Client: The target is a bacterial coiled coil domain-containing protein, and the sequence may be just one domain of it.
Target: MDKKEYEQKMEKRLHDMDVEIGRMNAKADAAGADVRAGYQKEIRYLRERRQALKAKLNELRSSGTDAWQDIKLGTEQAWNDLSRAVKSAWSKFR
Starting antibody Fv, heavy-chain then light-chain, each numbered sequentially from its first residue: VH: DVQLQESGPGLVKPSQSLSLTCTVTGYSITSVDFLNWIRQFPGNKLEWMGYINYNGITEYNPSLKSRISITRDTSKNQFFLQLNSVTTEDTATYYCAILLRDLIYWGQGTLVTVSA VL: DIVLTQSPTIMSVSPGEKVTLTCSASSSVLDIYMYWYQQKPGSSPKVWIYSADNLASGVPARFSGSGSGTSYSLTISSMEAEDAASYFCLQDWDPSYTFGGGTKLELK

Here is the predicted structure of the unmutated complex.
Amino acid sequence: MDKKEYEQKMEKRLHDMDVEIGRMNAKADAAGADVRAGYQKEIRYLRERRQALKAKLNELRSSGTDAWQDIKLGTEQAWNDLSRAVKSAWSKFR
Amino acid sequence: DVQLQESGPGLVKPSQSLSLTCTVTGYSITSVDFLNWIRQFPGNKLEWMGYINYNGITEYNPSLKSRISITRDTSKNQFFLQLNSVTTEDTATYYCAILLRDLIYWGQGTLVTVSA
Amino acid sequence: DIVLTQSPTIMSVSPGEKVTLTCSASSSVLDIYMYWYQQKPGSSPKVWIYSADNLASGVPARFSGSGSGTSYSLTISSMEAEDAASYFCLQDWDPSYTFGGGTKLELK
């Protein structure tokens, strides 16, 4: 997979995560006041992880061809962190 | 190490109830978000039947909702399946499973035959 | 509920050939919720690929997963005898879990 193909894959994943976090946020807004604060804390955490992934993707886009493989490793770590956080958060929303 | 073991009668007559127990060792079921029952028909089709979560809330496959019940006993670290009004079409291998994010454990399965 | 469709039901493949198994969803599924299971006769299913493209522990590197939205695949770069098994896709998005019908992969 070349750098441009990888970037496009991760851009789609970032967009799909924004949609998923938005779905969670809608569910949190509909929740009763007694649990809403906990749901909002989870949403903030997810948005932080999403921004970490975006920062890595921006770094990848601006990198030269020699450096992008190292940035790819960090990008995959940020993606895995976000993925794990989203799955963990759903235990609270289901 | 986590182990799940199904137990119960291997033969059930039509119109009766099928009842199975899943015994969990090596992990507390109060720490698991989703405790599932899954069955596999002759011909290998898999069907998710339902779960009970750590709060005791259940979700069922809509195709079974009128006749299924999943319960648990946290003091015995067990959870249970009851399927009412069985027919020969309910003949399958029944599995209990813990499905939690990327943490997945399956029992070995128990064959239940529904036959007159 | 989301219906997962796997075709064909049976696939016969010679040793060393590339294999691609497909799973189509009736509506879009986020890839982190897509799984592949391997099952051999007499055994319970084993998770093989999780979150669309991550290999489970112990899975040989010749396996890979890909896909997004409604189209997912499992690929074996070079078929080996031990890969003959049934493969099922699973989605765990929404409260209902659904399985594909499975593809039995046979060695020719």
Structures and binding effects alike are computed here, not measured. The first variant pairs two CDR-L1 substitutions, light-chain p.Asp31Asn and p.Tyr35Leu. In the starting design, Asp31 forms a salt bridge with target Arg13 and Tyr35 hydrogen-bonds to target Lys87. What happens?

Consultant: The variant ranks far worse, so the starting design remains the incumbent. Neither new side chain can be placed with confidence against the target. Asn has no charge to offer Arg13, and Leu cannot hydrogen-bond to Lys87; either loss may matter, and the pair doesn't separate them.

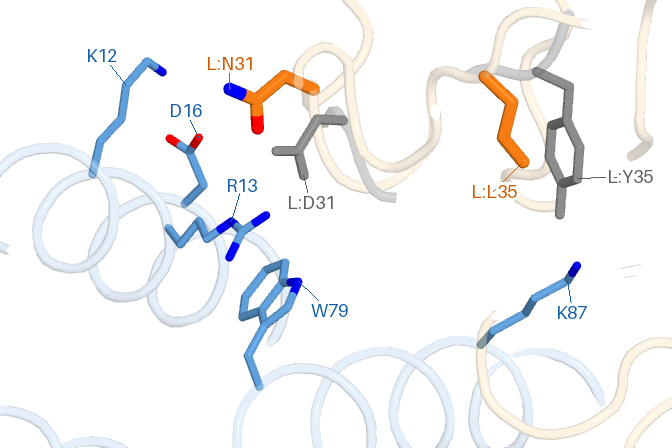
Light-chain p.Asp31Asn and p.Tyr35Leu, old side chains in gray and new in orange, with target Arg13, Asp16 and Lys87 among the residues in blue. In every panel, a dashed line is a polar contact in that particular model; some don't hold up in repeat predictions, and the text doesn't count them.

Client: Now a single substitution in CDR-H3, heavy-chain p.Arg101Gln. The Arg makes only a slight contact with target Ser88.

Consultant: Predicted binding is improved, and Gln101 is carried forward in the new incumbent. Gln101 itself has no lasting contact with the target in the model. Elsewhere, light-chain Asp92 gains a salt bridge with target Arg94. A likely reason is charge: this face of the target is rich in Lys and Arg, so removing a positive charge from the binder should ease repulsion.

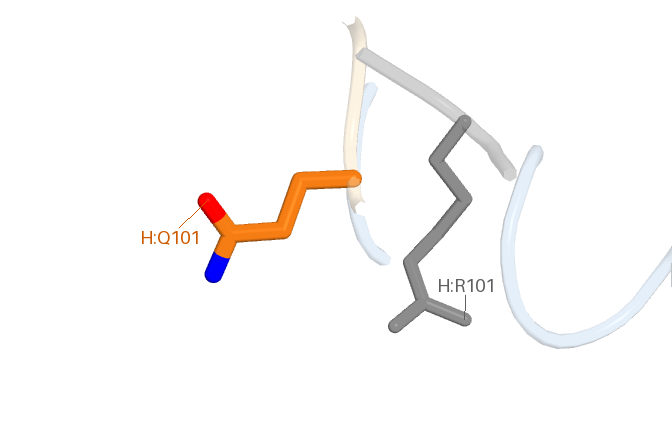
Heavy-chain p.Arg101Gln, with the old binder laid onto the new pose and no target residue close enough to be drawn.

Client: Next, two light-chain substitutions: p.Leu30Phe in CDR-L1 and p.Asp53Glu in CDR-L2. Leu30 packs against target Asp16 and Glu20, while Asp53 forms salt bridges with target Lys9 and Arg13.

Consultant: By the score this variant is superior, and both substitutions are kept. Phe30 still reaches Asp16 and Glu20 and now also packs against Met17 and Trp79. Glu53 keeps both salt bridges, though it sits near target Glu76, which shares its negative charge. The larger aromatic surface of Phe probably helps, but the two changes aren't tested apart. There are trade-offs nearby: heavy-chain Phe34 loses its packing on target Arg94, and light-chain Tyr33 gains a hydrogen bond to target Trp90.

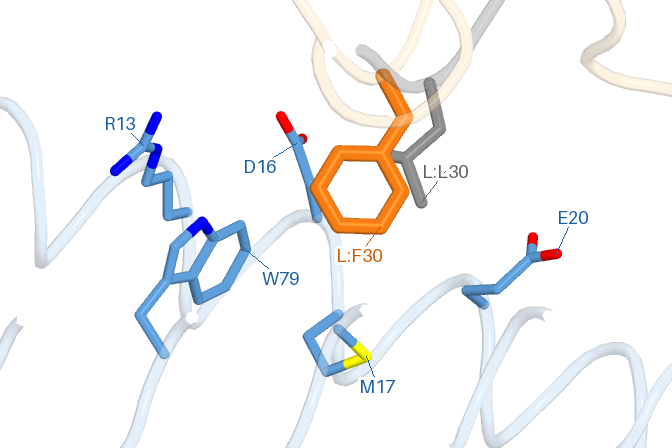
Light-chain p.Leu30Phe beside target Asp16, Met17, Glu20 and Trp79.

Client: What about heavy-chain p.Asp33Tyr in CDR-H1 together with light-chain p.Asp31Phe in CDR-L1? The heavy-chain Asp hydrogen-bonds to and packs on target Ser91; the light-chain Asp holds the salt bridge with target Arg13.

Consultant: This one ranks far worse, and the incumbent stands. The model gives no reliable placement for either aromatic residue. Both substitutions remove a negative charge from a binder facing a largely basic surface, which is a plausible cause, though the blame can't be divided.

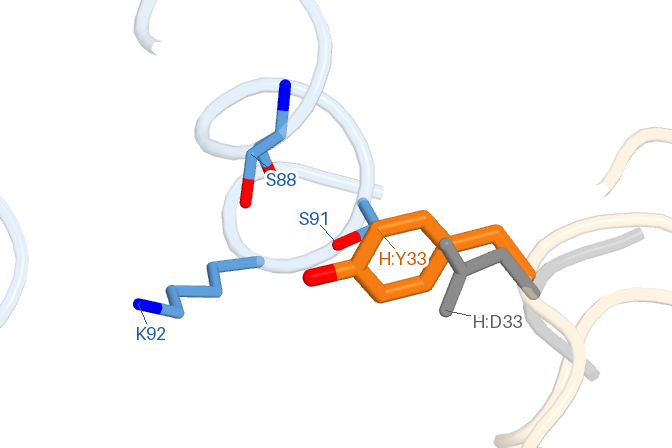
Heavy-chain p.Asp33Tyr, with the variant laid onto the earlier design's pose, near target Ser88, Ser91 and Lys92.

Client: Four light-chain substitutions come together here: p.Asp31Glu and p.Tyr33Phe in CDR-L1, p.Pro95Leu and p.Ser96Pro in CDR-L3. Asp31 pairs with target Arg13. Tyr33 hydrogen-bonds to target Glu20 and Trp90 and packs on Glu20 and Lys87. Pro95 and Ser96 have no lasting contact.

Consultant: Predicted binding is reduced by a large margin, so none of the four is kept. Glu31 is no longer modelled in a salt bridge with Arg13 and lies near the like-charged Asp16. Phe33 packs on Lys87 and Trp90 but, lacking a hydroxyl, forfeits the hydrogen bonds. Leu95 grazes Arg94, and Pro96 touches nothing steadily. The weakened polar contacts fit the result, but no single change can be held responsible.

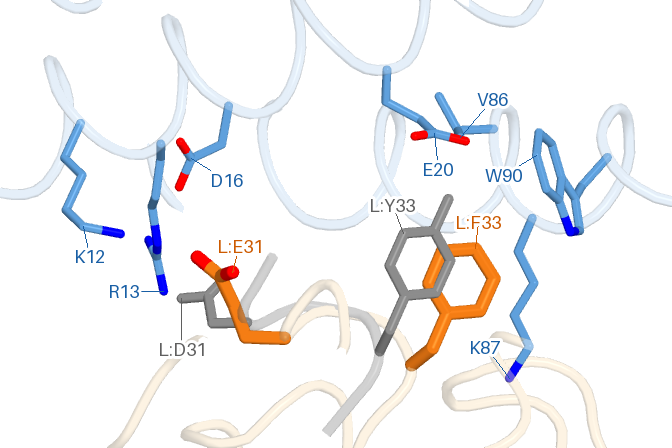
Light-chain p.Tyr33Phe and p.Asp31Glu near target Arg13, Asp16, Glu20, Lys87 and Trp90.

Client: Consider heavy-chain p.Phe34His in CDR-H1 with light-chain p.Ser96Pro in CDR-L3. In the incumbent, neither old residue has a steady contact with the target.

Consultant: The variant ranks better and becomes the incumbent with both substitutions. His34 packs on target Trp90 and Arg94, and its side chain hydrogen-bonds to the backbone of Arg94. Pro96 still makes no lasting contact. His offers both an aromatic ring and polar groups, which may suit this mixed spot, although any effect of Pro96 on the loop isn't ruled out. Light-chain Ser28 also gains a hydrogen bond to target Lys12.

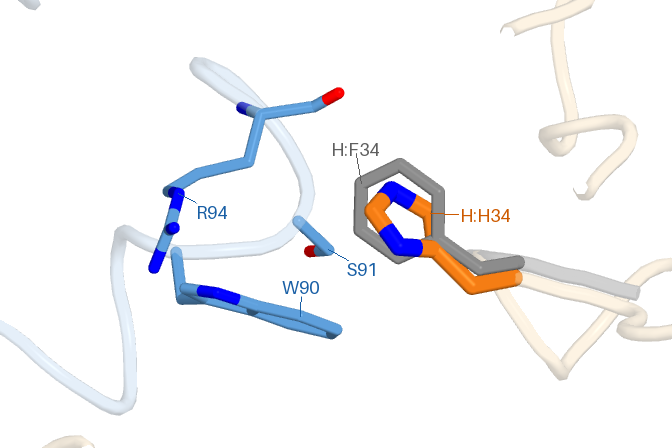
Heavy-chain p.Phe34His, with the old binder laid onto the new pose, near target Trp90, Ser91 and Arg94.

Client: The next variant carries heavy-chain p.Tyr54Leu in CDR-H2 and three CDR-L1 substitutions in the light-chain: p.Ser28Thr, p.Phe30Leu and p.Tyr33Leu. Tyr54 packs on target Ser91, and Ser28 hydrogen-bonds to Lys12. Phe30 covers Asp16, Met17, Glu20 and Trp79. Tyr33 hydrogen-bonds to Glu20 and packs on Glu20, Trp90 and Arg94.

Consultant: It is far inferior by the score, and the incumbent is unchanged. None of the four new residues has a dependable modelled position. Three aromatic side chains give way to Leu at once, so lost aromatic surface is a reasonable suspect, without showing which position matters most.

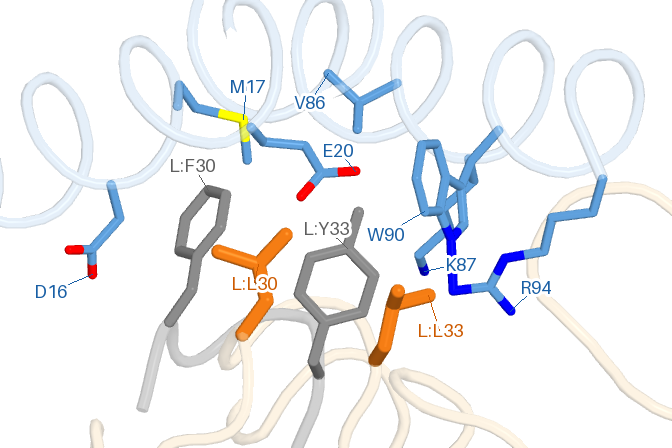
Light-chain p.Phe30Leu and p.Tyr33Leu near target Asp16, Met17, Glu20, Trp90 and Arg94.

Client: And heavy-chain p.Tyr54Val with light-chain p.Phe30Thr? The old contacts are the same: Tyr54 on target Ser91, Phe30 across Asp16, Met17, Glu20 and Trp79.

Consultant: Again the variant ranks far worse and is dropped. Val54 only skims Ser91, and Thr30 keeps Asp16 alone. Both replacements are smaller and lack an aromatic ring, which likely explains the thinner packing. Heavy-chain His34 also loses Trp90, and light-chain Ser28 loses its hydrogen bond to Lys12.

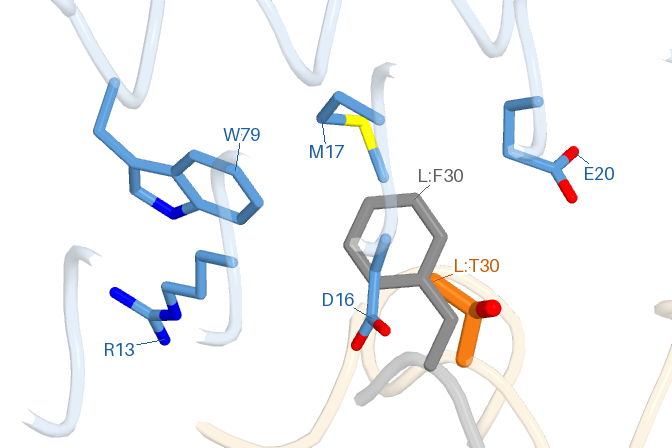
Light-chain p.Phe30Thr near target Asp16, Met17, Glu20 and Trp79.

Client: Suppose heavy-chain p.His34Phe restores the starting residue in CDR-H1, alongside light-chain p.Glu53Ser in CDR-L2. His34 packs on target Trp90 and Arg94 and hydrogen-bonds to the backbone of Arg94; Glu53 bridges Lys9 and Arg13.

Consultant: Predicted binding is much reduced, and His34 and Glu53 stay. The model cannot settle either new side chain at the interface. Phe cannot replace the hydrogen bond of His, and Ser has no charge for the two basic residues. Both losses point the same way, so their shares are unknown.

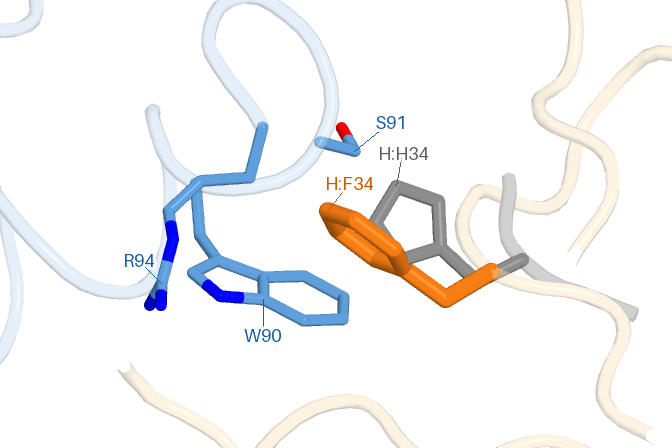
Heavy-chain p.His34Phe, with the variant laid onto the earlier design's pose, near target Trp90, Ser91 and Arg94.

Client: Back in CDR-L1, the light-chain takes p.Ser28Gln and p.Asp31Tyr. Ser28 hydrogen-bonds to target Lys12, while Asp31 both packs on and forms a salt bridge with Arg13.

Consultant: The outcome is far worse in rank, so the incumbent holds. Gln28 finds no steady partner. Tyr31 packs on Asp16 and Trp79 instead, but gives up the salt bridge with Arg13. The new packing apparently doesn't compensate for the missing negative charge, though the change at 28 may contribute.

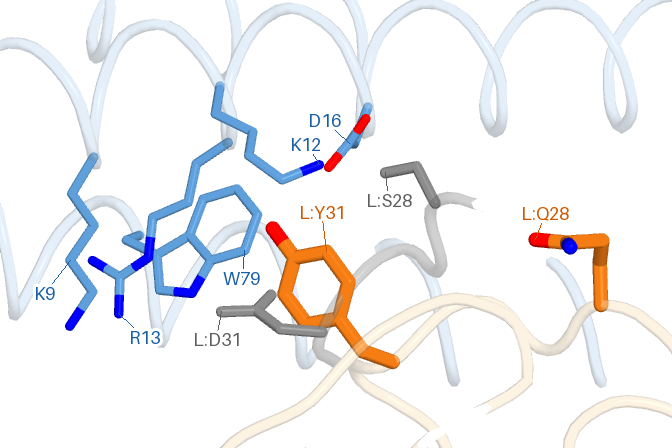
Light-chain p.Asp31Tyr and p.Ser28Gln near target Lys12, Arg13, Asp16 and Trp79.

Client: Another group of four: heavy-chain p.Asp33Glu in CDR-H1, with light-chain p.Asp31Glu and p.Tyr33Phe in CDR-L1 and p.Trp93Ser in CDR-L3. Heavy-chain Asp33 hydrogen-bonds to and packs on target Ser91. Light-chain Asp31 pairs with Arg13, and Tyr33 hydrogen-bonds to Glu20 and packs on Glu20, Trp90 and Arg94. Trp93 packs on Val19, Glu20 and Arg23, with backbone hydrogen bonds to Arg23 and Arg94.

Consultant: This variant is superior by the score, and all four substitutions enter the incumbent. Glu31 keeps the salt bridge with Arg13 despite nearby Asp16. Phe33 packs on Glu20, Lys87 and Trp90. Ser93 retains the backbone hydrogen bond to Arg94, while heavy-chain Glu33 has no lasting contact. Several direct contacts are lost, so the contacts don't clearly explain the gain. Glu31 and Phe33 also appeared in a variant that ranked far worse, so their effect seems to depend on what accompanies them.

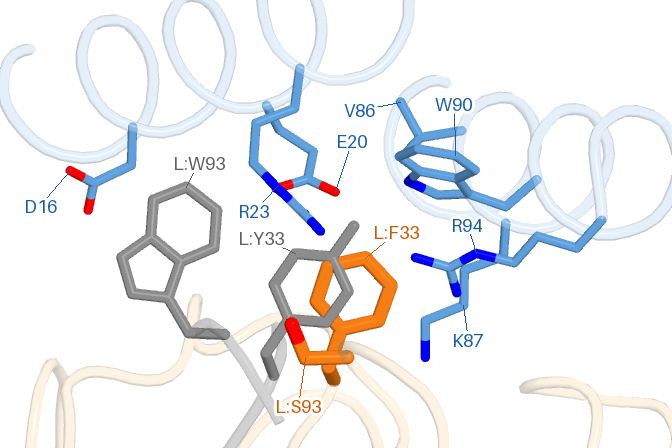
Light-chain p.Tyr33Phe and p.Trp93Ser near target Glu20, Arg23, Lys87, Trp90 and Arg94.

Client: What follows from heavy-chain p.Asp102Gln in CDR-H3 plus light-chain p.Ile32Ser in CDR-L1? Asp102 forms a salt bridge with target Arg84. Ile32 packs on Trp79, Ser83, Val86 and Lys87, and its backbone hydrogen-bonds to Lys87.

Consultant: The pair ranks far worse and isn't adopted. Gln102 hydrogen-bonds to Ser83 and packs on Arg84 and Lys87, but the salt bridge is gone. Ser32 retains only a hydrogen bond to Ser83. Ser is probably too small and polar to replace the greasy packing of Ile, and the lost charge at 102 may add to the damage.

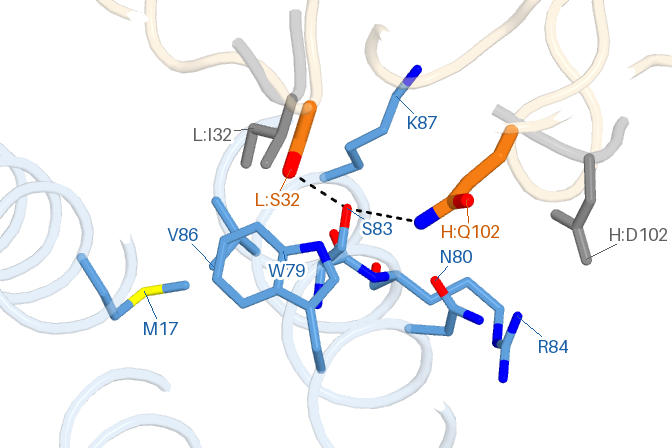
Light-chain p.Ile32Ser and heavy-chain p.Asp102Gln near target Trp79, Ser83, Arg84, Val86 and Lys87.

Client: Now heavy-chain p.Tyr51Gly in CDR-H2 and p.Asp102Ser in CDR-H3, with light-chain p.Phe33Ile in CDR-L1 and p.Asp94His in CDR-L3. Tyr51 lightly touches target Arg94, and Asp102 pairs with Arg84. Phe33 packs on Glu20, Lys87 and Trp90; Asp94 bridges Arg23 and Arg94.

Consultant: Predicted binding is sharply reduced, and the incumbent is retained. The binder also shifts its position on the target. Gly51 makes no steady contact, Ser102 packs on Lys87, Ile33 keeps only Trp90, and His94 just brushes Arg23. Losing two acidic side chains opposite Arg residues is a likely factor, but four simultaneous changes prevent a firm assignment.

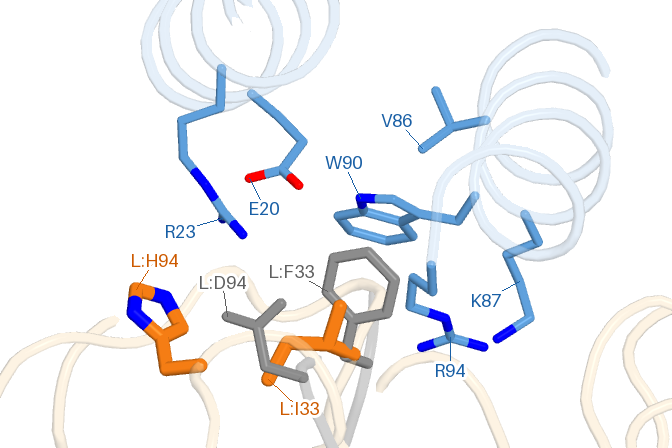
Light-chain p.Phe33Ile and p.Asp94His near target Glu20, Arg23, Lys87, Trp90 and Arg94.

Client: The heavy-chain then takes p.Val32Gln and p.His34Trp in CDR-H1 and p.Leu100Glu in CDR-H3, with light-chain p.Asp94Trp in CDR-L3. Val32 packs on target Lys92. His34 packs on Ser91 and hydrogen-bonds to its backbone. Leu100 packs on Lys87, and Asp94 bridges Arg23 and Arg94.

Consultant: By a wide margin, the variant ranks worse, and nothing carries over. Gln32 has only light contact with Ser91 and Lys92. Trp34 packs on Ser91 and Arg94 without the hydrogen bond, Glu100 has no steady contact, and Trp94 packs on Arg23 and Trp90. The missing Asp94 salt bridges are one plausible cause among several.

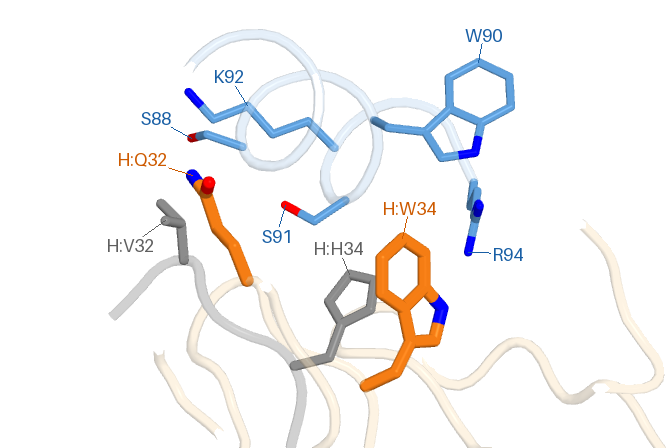
Heavy-chain p.His34Trp and p.Val32Gln near target Ser88, Trp90, Ser91, Lys92 and Arg94.

Client: Finally, light-chain p.Phe33Tyr in CDR-L1 and p.Glu53Tyr in CDR-L2. Phe33 packs on target Glu20, Lys87 and Trp90; Glu53 bridges Lys9 and Arg13, close to like-charged Glu76.

Consultant: The variant ranks worse, though not far worse, so the incumbent keeps Phe33 and Glu53. Tyr33 preserves all the packing and adds hydrogen bonds to Glu20 and Trp90. Tyr53 packs on Lys9 but loses both salt bridges. That loss is the likelier reason, though the two substitutions aren't separated.

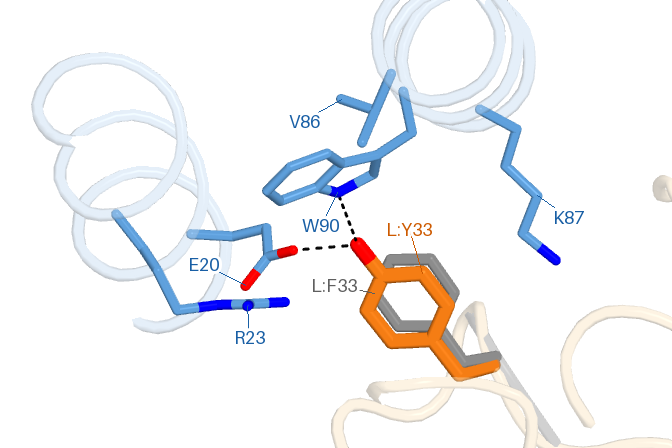
Light-chain p.Phe33Tyr near target Glu20, Lys87 and Trp90.

Client: Which design is best overall?

Consultant: It is the one that brought in heavy-chain Glu33 and light-chain Glu31, Phe33 and Ser93, on top of heavy-chain Gln101 and His34 and light-chain Phe30, Glu53 and Pro96. It ranks far better than the starting design.
Best design, heavy-chain then light-chain: VH: DVQLQESGPGLVKPSQSLSLTCTVTGYSITSVEHLNWIRQFPGNKLEWMGYINYNGITEYNPSLKSRISITRDTSKNQFFLQLNSVTTEDTATYYCAILLQDLIYWGQGTLVTVSA VL: DIVLTQSPTIMSVSPGEKVTLTCSASSSVFEIFMYWYQQKPGSSPKVWIYSAENLASGVPARFSGSGSGTSYSLTISSMEAEDAASYFCLQDSDPPYTFGGGTKLELK

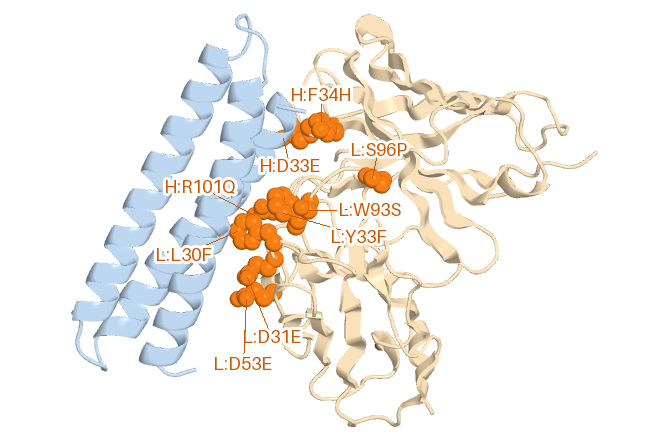
The whole final complex, target in pale blue and binder in pale orange, with side chains that differ from the start as orange spheres.

Client: So what does this target want from a binder?

Consultant: The predictions favor acidic side chains facing its Lys and Arg residues. Light-chain positions 31 and 53 serve Arg13 and Lys9, light-chain Asp94 serves Arg23 and Arg94, and heavy-chain Asp102 serves Arg84. Every uncharged replacement tried at 31 or 53, and every replacement of Asp94 or Asp102, sits in a variant that ranks worse, though always alongside other changes. Glu is workable at 31, but its record is mixed.

Between these charges, the target favors packing. Light-chain Phe30 suits the patch around Met17 and Trp79, Ile32 suits Trp79 and Val86, and an aromatic residue at 33, Phe or Tyr, suits Trp90. Light-chain Tyr35 is worth keeping for its hydrogen bond to Lys87. On the heavy-chain, His34 looks better than Phe or Trp, while Tyr54 looks better than Leu or Val, again without isolated tests.

What to avoid is extra positive charge near this basic surface: heavy-chain p.Arg101Gln is the one substitution tested alone, and it is predicted to help. It also seems unwise to trade the central aromatic residues for small or aliphatic ones, or to give up a salt bridge for packing alone.